Antibody mutations against an Hpt domain-containing protein

The target is an Hpt domain-containing protein from Neolewinella agarilytica.

Target sequence: MASGDLSFKQELIDVYLRDLTQMKRQLSKAFSERDFVSLKRVFHTLKSNAKVLGSDSLSALCLVLEKASEGKDLKRVASLLPEFSSQVKMHERDLKKSIKGLS

Starting antibody Fv: VH: QVQLQQSGPEDVKPGASVKISCKASGYSETDELPEWNWVKQSPGKGLEWLAHITDEGFNSYNPSLKSRATLTVDKSSSTVYLELRSLTSEDSSVYYCAREDYDPDDENRQYWGQGTTVTVSS VL: DIVMTQTPSSLPVSLGDQASISCRSSQSLVNSDGNNLLEWYLQKPGQSPKLLIYKASTRASGVPDRFSGSGSGTDFTLKISRVEAEDLGIYYCFQRFGSSKTFGAGTKLELK

Co-folded model of the target and the binder:
């Protein structure tokens, strides 16, 4: 593959990493507001994106968090946040490594 | 009854850093999922929200802080800290901490500290 | 940032008067649950702020029923049906819808 293809893939991953940052901000806002509709929506989006981008474990956790949000169970959401934070950090690290491995 | 106690007044020079503490004491029947907020009040002026942090690690900062602030929580002591770096005279203010607890019956319970005066002078 | 425009800046009253304070936001404060994320605070001289109203119209615990909040979207009003001496101070509206939370500039409720 040409160097232009590597640059394009890097741009796509950089966009997604920025989207992750925004989704974390959206989760902080929604959690603070007890906004379960927004919590459910962000976890739903992350579930899909994580699956496509190779993190089945993060995707599975987001499904649980989506269901807890739908059930308006803030305590359950809160109890899962430490694992969610760890899984997001690992997902970000893996994506950054995939770019570095290509260069 | 939950009470918030803030650390004492700070007199510092420009360019220094300060770290203000806010400690919760007493019992709360709804002491669950606390959210801590910091609010600034400059002399003769209104209120400005600065930042929040939760025990779950969610935080958000007012962009006006220009990345000069860090909030931390010590869950074991029920204490939140605000660190402000690279202080200028514009940072001379009273700083309030406030805490909200989650109540599933939708009752909004808030507790406010007494305020901490920070004076930045040459 | 969501701009909160609060009027008037000063509101002179006599005790027993009705008082009305307006707050307008630069964008809707209605969240995904349909709640208006607008609060009203009172700060008396030498004291910390105290929550009066949350979700635009719900009184906080212990707040007298002479205080009422109304409005939706971008336009909000705090009313005091009969002003008492303990009501004097500075009133702030506050939005918690945006990524940064924002206070209005304040309204000083004071005796004529």
């Amino acid at each position: 593959m040409a160097s232009g293809d590597l640059s394009f893939k890097q741009e796509l991953i950089d966009v997604y990493l920025r989207d992750l940052t925004q989704m974390k901000r959206q989760l902080s806002k929604a959690f603070s507001e007890r906004d379960f509709v927004s919590l459910k929506r962000v976890f739903h989006t992350l579930k899909s994106n994580a699956k496509v981008l190779g993190s089945d474990s993060l995707s599975a956790l987001c499904l649980v968090l989506e269901k807890a949000s739908e059930g308006k169970d803030l305590k359950r959401v809160a109890s899962l946040l430490p694992e969610f934070s760890s899984q997001v950090k690992m997902h970000e690290r893996d994506l950054k490594k995939s770019i570095k491995g290509l260069s | 009854q939950v009470q918030l106690q803030q650390s004492g007044p700070e007199d510092v020079k420009p360019g220094a850093s300060v770290k203000i503490s806010c400690k919760a004491s007493g019992y709360s029947e709804t002491d669950e999922l606390p959210e801590w907020n910091w609010v600034k009040q400059s002399p003769g002026k209104g209120l400005e929200w600065l930042a929040h942090i939760t025990d779950e690690g969610f935080n958000s900062y007012n962009p006006s802080l220009k990345s000069r602030a860090t909030l931390t929580v010590d869950k074991s002591s029920s204490t939140v800290y605000l660190e402000l770096r690279s202080l200028t005279s514009e940072d001379s203010s009273v700083y309030y901490c406030a805490r909200e607890d989650y109540d599933p019956d939708d009752e909004n319970r808030q507790y406010w500290g007494q305020g901490t005066t920070v004076t930045v002078s040459s | 940032d969501i701009v909160m425009t609060q009027t008037p800046s000063s509101l002179p009253v006599s005790l027993g008067d009705q008082a009305s304070i307006s707050c307008r936001s630069s964008q809707s404060l209605v969240n995904s649950d349909g709640n208006n994320l607008l609060e009203w605070y009172l700060q008396k001289p030498g004291q910390s702020p105290k929550l009066l109203i949350y979700k635009a119209s719900t009184r906080a615990s212990g707040v007298p029923d002479r205080f009422s909040g109304s409005g939706s979207g971008t336009d909000f009003t705090l009313k005091i049906s009969r002003v008492e001496a303990e009501d004097l101070g500075i009133y702030y509206c506050f939005q918690r819808f945006g990524s940064s939370k924002t206070f209005g500039a304040g309204t000083k409720l004071e005796l004529k």

Every structure and outcome here is a computational prediction, and none is a laboratory measurement.

Round 1 combines H:N59W, H:Y102E and L:S99N, and predicted binding is much weaker than for the starting design. (H: and L: mark the antibody's heavy and light chains, each numbered sequentially; target residues have no prefix.) Originally, H:Y102 in CDR-H3 rests against R34 and L74, H:N59 in CDR-H2 grazes S28, and L:S99 in CDR-L3 makes no consistent contact. The variant cannot be placed reliably on the target. Replacing a ring with a charge beside a leucine may be costly, but the three mutations cannot be separated.

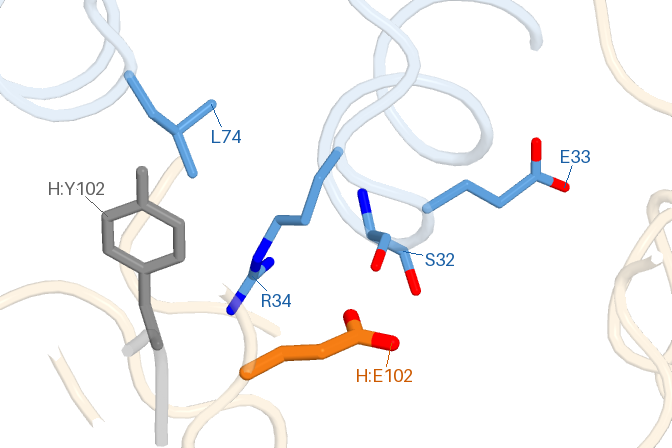
H:Y102E overlaid on the earlier pose near S32, E33, R34 and L74, with the old side chain gray, the new one orange and target residues blue. These views use one predicted model apiece and draw its polar contacts as dashes; only those that persist from model to model count as bonds in the text.

Round 2 tests H:Y102I alone and gives a large predicted loss. Again no dependable pose emerges. Isoleucine is hydrophobic, but its short, branched shape probably cannot span R34 and L74 as a flat ring does.

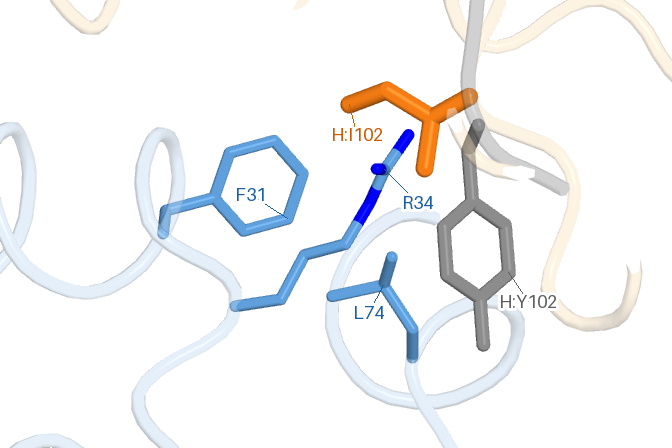
H:Y102I beside target residues F31, R34 and L74.

In round 3, H:L33F, H:N59D and L:D33S together underperform in silico. H:L33 in CDR-H1 had nestled against L74, K75 and A78, H:N59 had brushed S28, and L:D33 in CDR-L1 had touched V37 and the similarly charged D35. Any relief of that repulsion is not enough, and the variant's placement is uncertain. Phenylalanine may crowd the leucine's site, though no mutation is isolated.

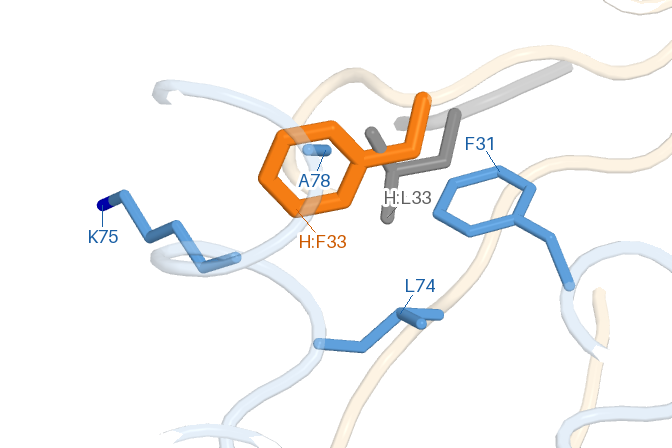
H:L33F with target residues F31, L74, K75 and A78.

Round 4 introduces H:E32R, which ranks higher and becomes the best design so far. This CDR-H1 position has no persistent target contact as either glutamate or arginine, so contacts do not explain the gain. The charge reversal might act indirectly, through the loop's conformation.

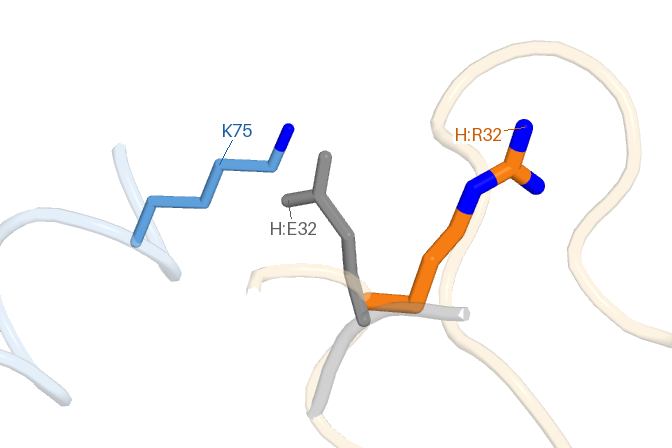
H:E32R shown with target residue K75.

L:R96Y, in round 5, is expected to reduce affinity sharply. The CDR-L3 arginine donates a hydrogen bond to the backbone of target S32, whereas tyrosine only skims E33. Besides that bond, the mutation removes a flexible, positively charged side chain near an acidic part of the target, which may also matter.

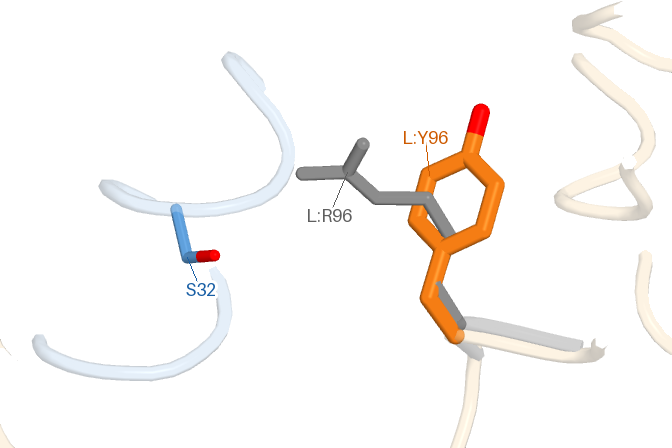
L:R96Y near target residue S32.

Round 6 makes H:Y102T, and the design ranks far lower. The tyrosine's packing against R34 and L74 gives way to an unresolved pose. Threonine keeps a hydroxyl group and isoleucine kept nonpolar character, yet neither substitutes for tyrosine, which points to the broad ring as the useful feature.

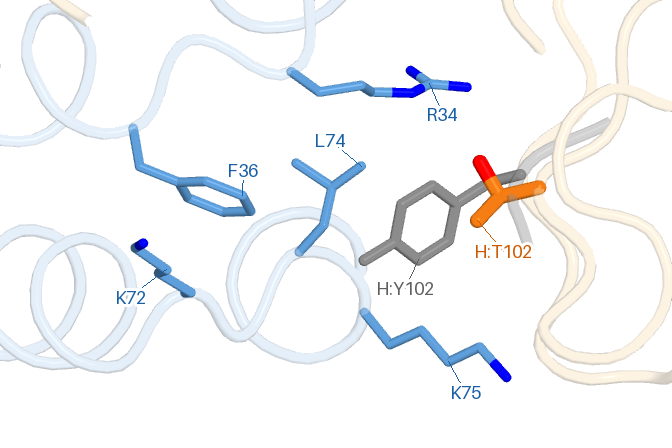
H:Y102T overlaid on the earlier pose, with R34, F36, K72, L74 and K75.

With L:F97R in round 7, predicted binding is essentially unchanged. This CDR-L3 residue keeps its backbone hydrogen bond to K29. Arginine adds a salt bridge with E33 but also brings its charge close to that of K29, so attraction and repulsion may cancel. The mutation is not kept.

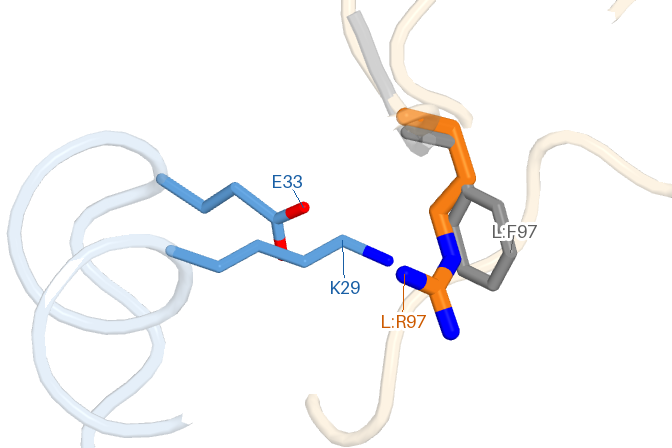
L:F97R with target residues K29 and E33.

Round 8 tries H:N59T, which ranks about level with the best design so far and is set aside. Threonine, like asparagine, makes only glancing contact with S28, while neighboring H:F58 loses its contact with L27. This peripheral position appears to accept either small polar side chain.

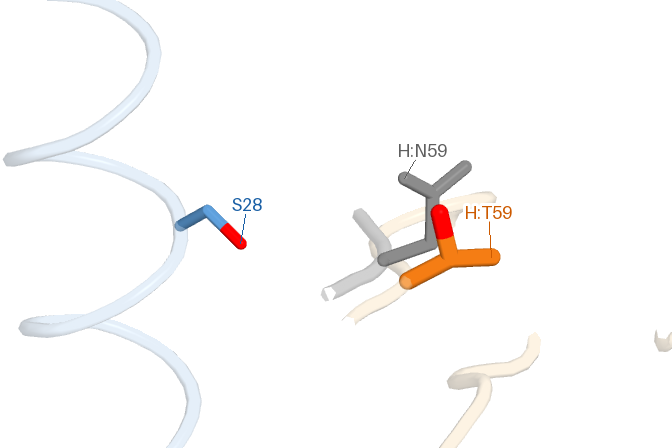
H:N59T beside target residue S28.

H:D31T brings a large predicted loss in round 9. In the best design so far, this CDR-H1 aspartate lies against K75 and forms a salt bridge with it; the threonine variant has only a backbone hydrogen bond there. Elsewhere, H:E35 gains a salt bridge with R34, but L:R96 comes near that same positive charge and L:S32 loses a backbone hydrogen bond to D35. An acid facing K75 probably helps hold the interface in register.

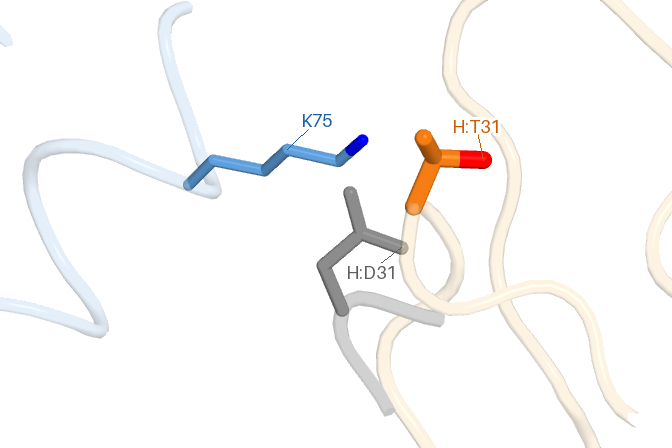
H:D31T near K75, with the earlier binder overlaid on the new pose.

Round 10 tests L:N31R, with no clear change in predicted binding. The CDR-L1 asparagine lightly touches E33 and D35. Arginine forms salt bridges with both, packs against D35 and hydrogen-bonds to the E33 backbone, and H:H52 gains a hydrogen bond to target S32. However, L:S32 loses its contacts with D35, V37 and S38. The new interactions seem merely to replace old ones, and the asparagine stays.

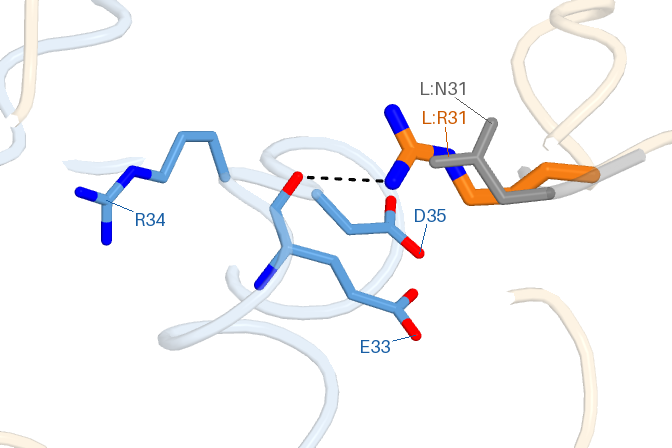
L:N31R with target residues E33, R34 and D35.

In round 11, H:E35I is expected to enhance affinity greatly, and it joins H:E32R in the best design so far. The CDR-H1 glutamate had hydrogen-bonded to target S32; isoleucine instead packs against S32 and R34. Burying a carboxylate means stripping away its water, a cost that a hydrogen bond may not repay. A nonpolar side chain plausibly fills this space without that penalty.

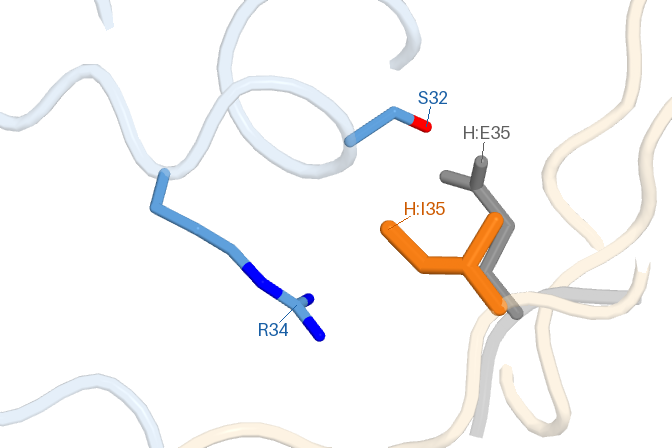
H:E35I beside target residues S32 and R34.

Round 12 combines H:L33M, H:E56R and H:Y102S, and the variant underperforms badly in silico. Beforehand, H:L33 contacts L74, K75 and A78 and makes a backbone hydrogen bond to R34. H:E56 in CDR-H2 lies against F31, A78 and L81, and H:Y102 against R34, L74 and K75. No trustworthy pose remains afterward. Losing the ring could suffice, judging by rounds 2 and 6, so little can be concluded about the other mutations.

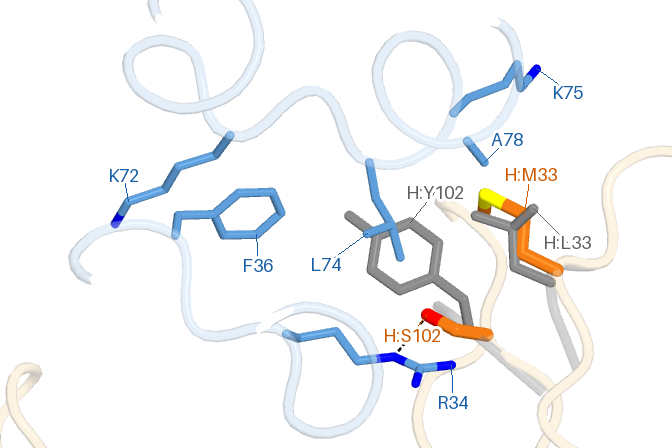
H:L33M and H:Y102S with R34, F36, K72, L74, K75 and A78.

For H:H52S, H:Y102D and L:F97R in round 13, predicted binding is far weaker. H:H52 in CDR-H2 had hydrogen-bonded to target S32, L:F97 had bonded through its backbone to K29, and H:Y102 had covered R34, L74 and K75. The variant has no well-defined position. Since L:F97R was neutral alone, suspicion falls on the heavy chain, especially the missing ring. Aspartate offers no evident rescue despite the basic residues nearby.

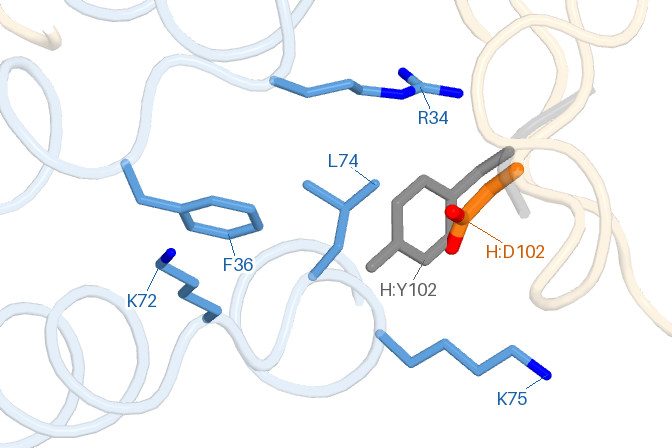
H:Y102D with target residues R34, F36, K72, L74 and K75.

Round 14 brings together H:Y102W, L:R96K and L:F97R for a predicted gain, and all three are carried forward. Tyrosine had touched R34, L74 and K75; tryptophan retains R34 and L74 and reaches F31, F36 and L39. L:K96 gives up the arginine's hydrogen bond to the S32 backbone and only brushes S32 and E33, so that bond is dispensable here, perhaps because the positive charge remains. L:R97 keeps the backbone bond to K29 and again pairs with E33 while sitting near K29's positive charge.

The pose also shifts. H:L33 trades K75 and its backbone bond to R34 for F31 and L81, and H:I35 moves from R34 onto F31. The larger ring's reach into a hydrophobic patch is an attractive explanation for the gain, but tryptophan is never tested alone.

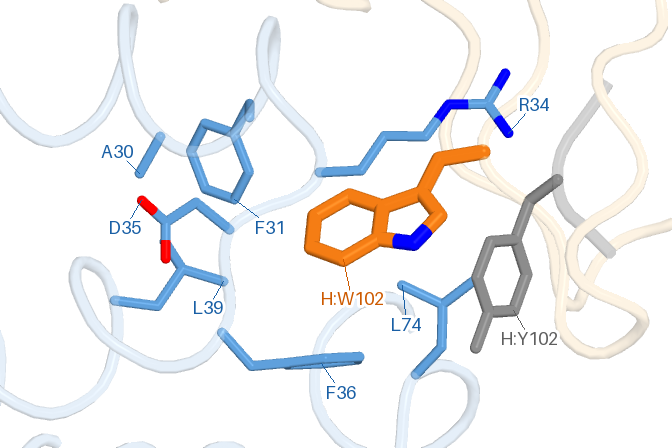
H:Y102W among A30, F31, R34, D35, F36, L39 and L74.

Round 15 makes H:E56F, which ranks far below the best design so far. Glutamate and phenylalanine both lie against L81 and P82, and the only contact lost is a hydrogen bond from L:N31 to E33, on the other chain. These changes hardly explain so large a drop. Nonpolar neighbors evidently do not guarantee that a ring will help.

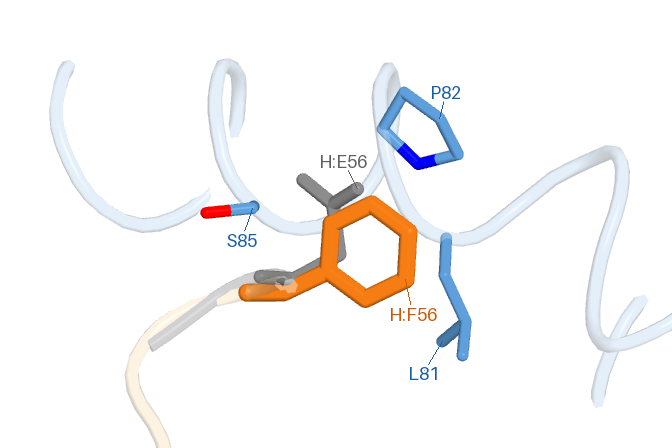
H:E56F with target residues L81, P82 and S85.

The best design overall comes from round 14 and carries H:E32R, H:E35I, H:Y102W, L:R96K and L:F97R. It ranks far above the start, and its interface is predicted with confidence.

Final sequence: VH: QVQLQQSGPEDVKPGASVKISCKASGYSETDRLPIWNWVKQSPGKGLEWLAHITDEGFNSYNPSLKSRATLTVDKSSSTVYLELRSLTSEDSSVYYCAREDWDPDDENRQYWGQGTTVTVSS VL: DIVMTQTPSSLPVSLGDQASISCRSSQSLVNSDGNNLLEWYLQKPGQSPKLLIYKASTRASGVPDRFSGSGSGTDFTLKISRVEAEDLGIYYCFQKRGSSKTFGAGTKLELK

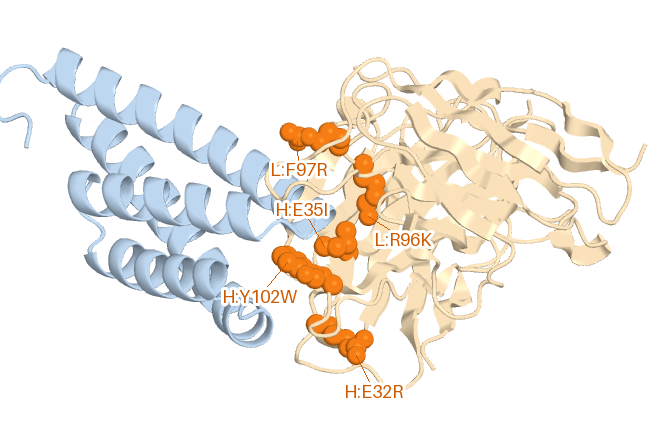
The final complex, with the target pale blue, the binder pale orange and side chains that differ from the start as orange spheres.

Against this target, the predictions favor nonpolar coverage of helical residue F31 and its surroundings. H:W102 spans F31, R34, F36, L39 and L74, while H:L33, H:I35, H:T54 and H:F58 also converge on F31. The clearest preferences are a large aromatic at H:102 and isoleucine over glutamate at H:35. Around this core, H:D101, H:E107 and H:N108 hydrogen-bond to loop residue R34, and the light chain meets E33, D35 and S38 with polar groups.

The predictions also favor keeping aspartate at H:31 beside K75, although the final pose shows only packing there, along with glutamate at H:56, arginine at H:32 and a basic residue at L:96. They disfavor smaller, nonaromatic side chains at H:102, threonine at H:31, and the aromatic replacements tried at H:56 and L:96. Extra salt bridges to E33 and D35 bring no predicted benefit on their own when they come with nearby repulsion or displace existing contacts.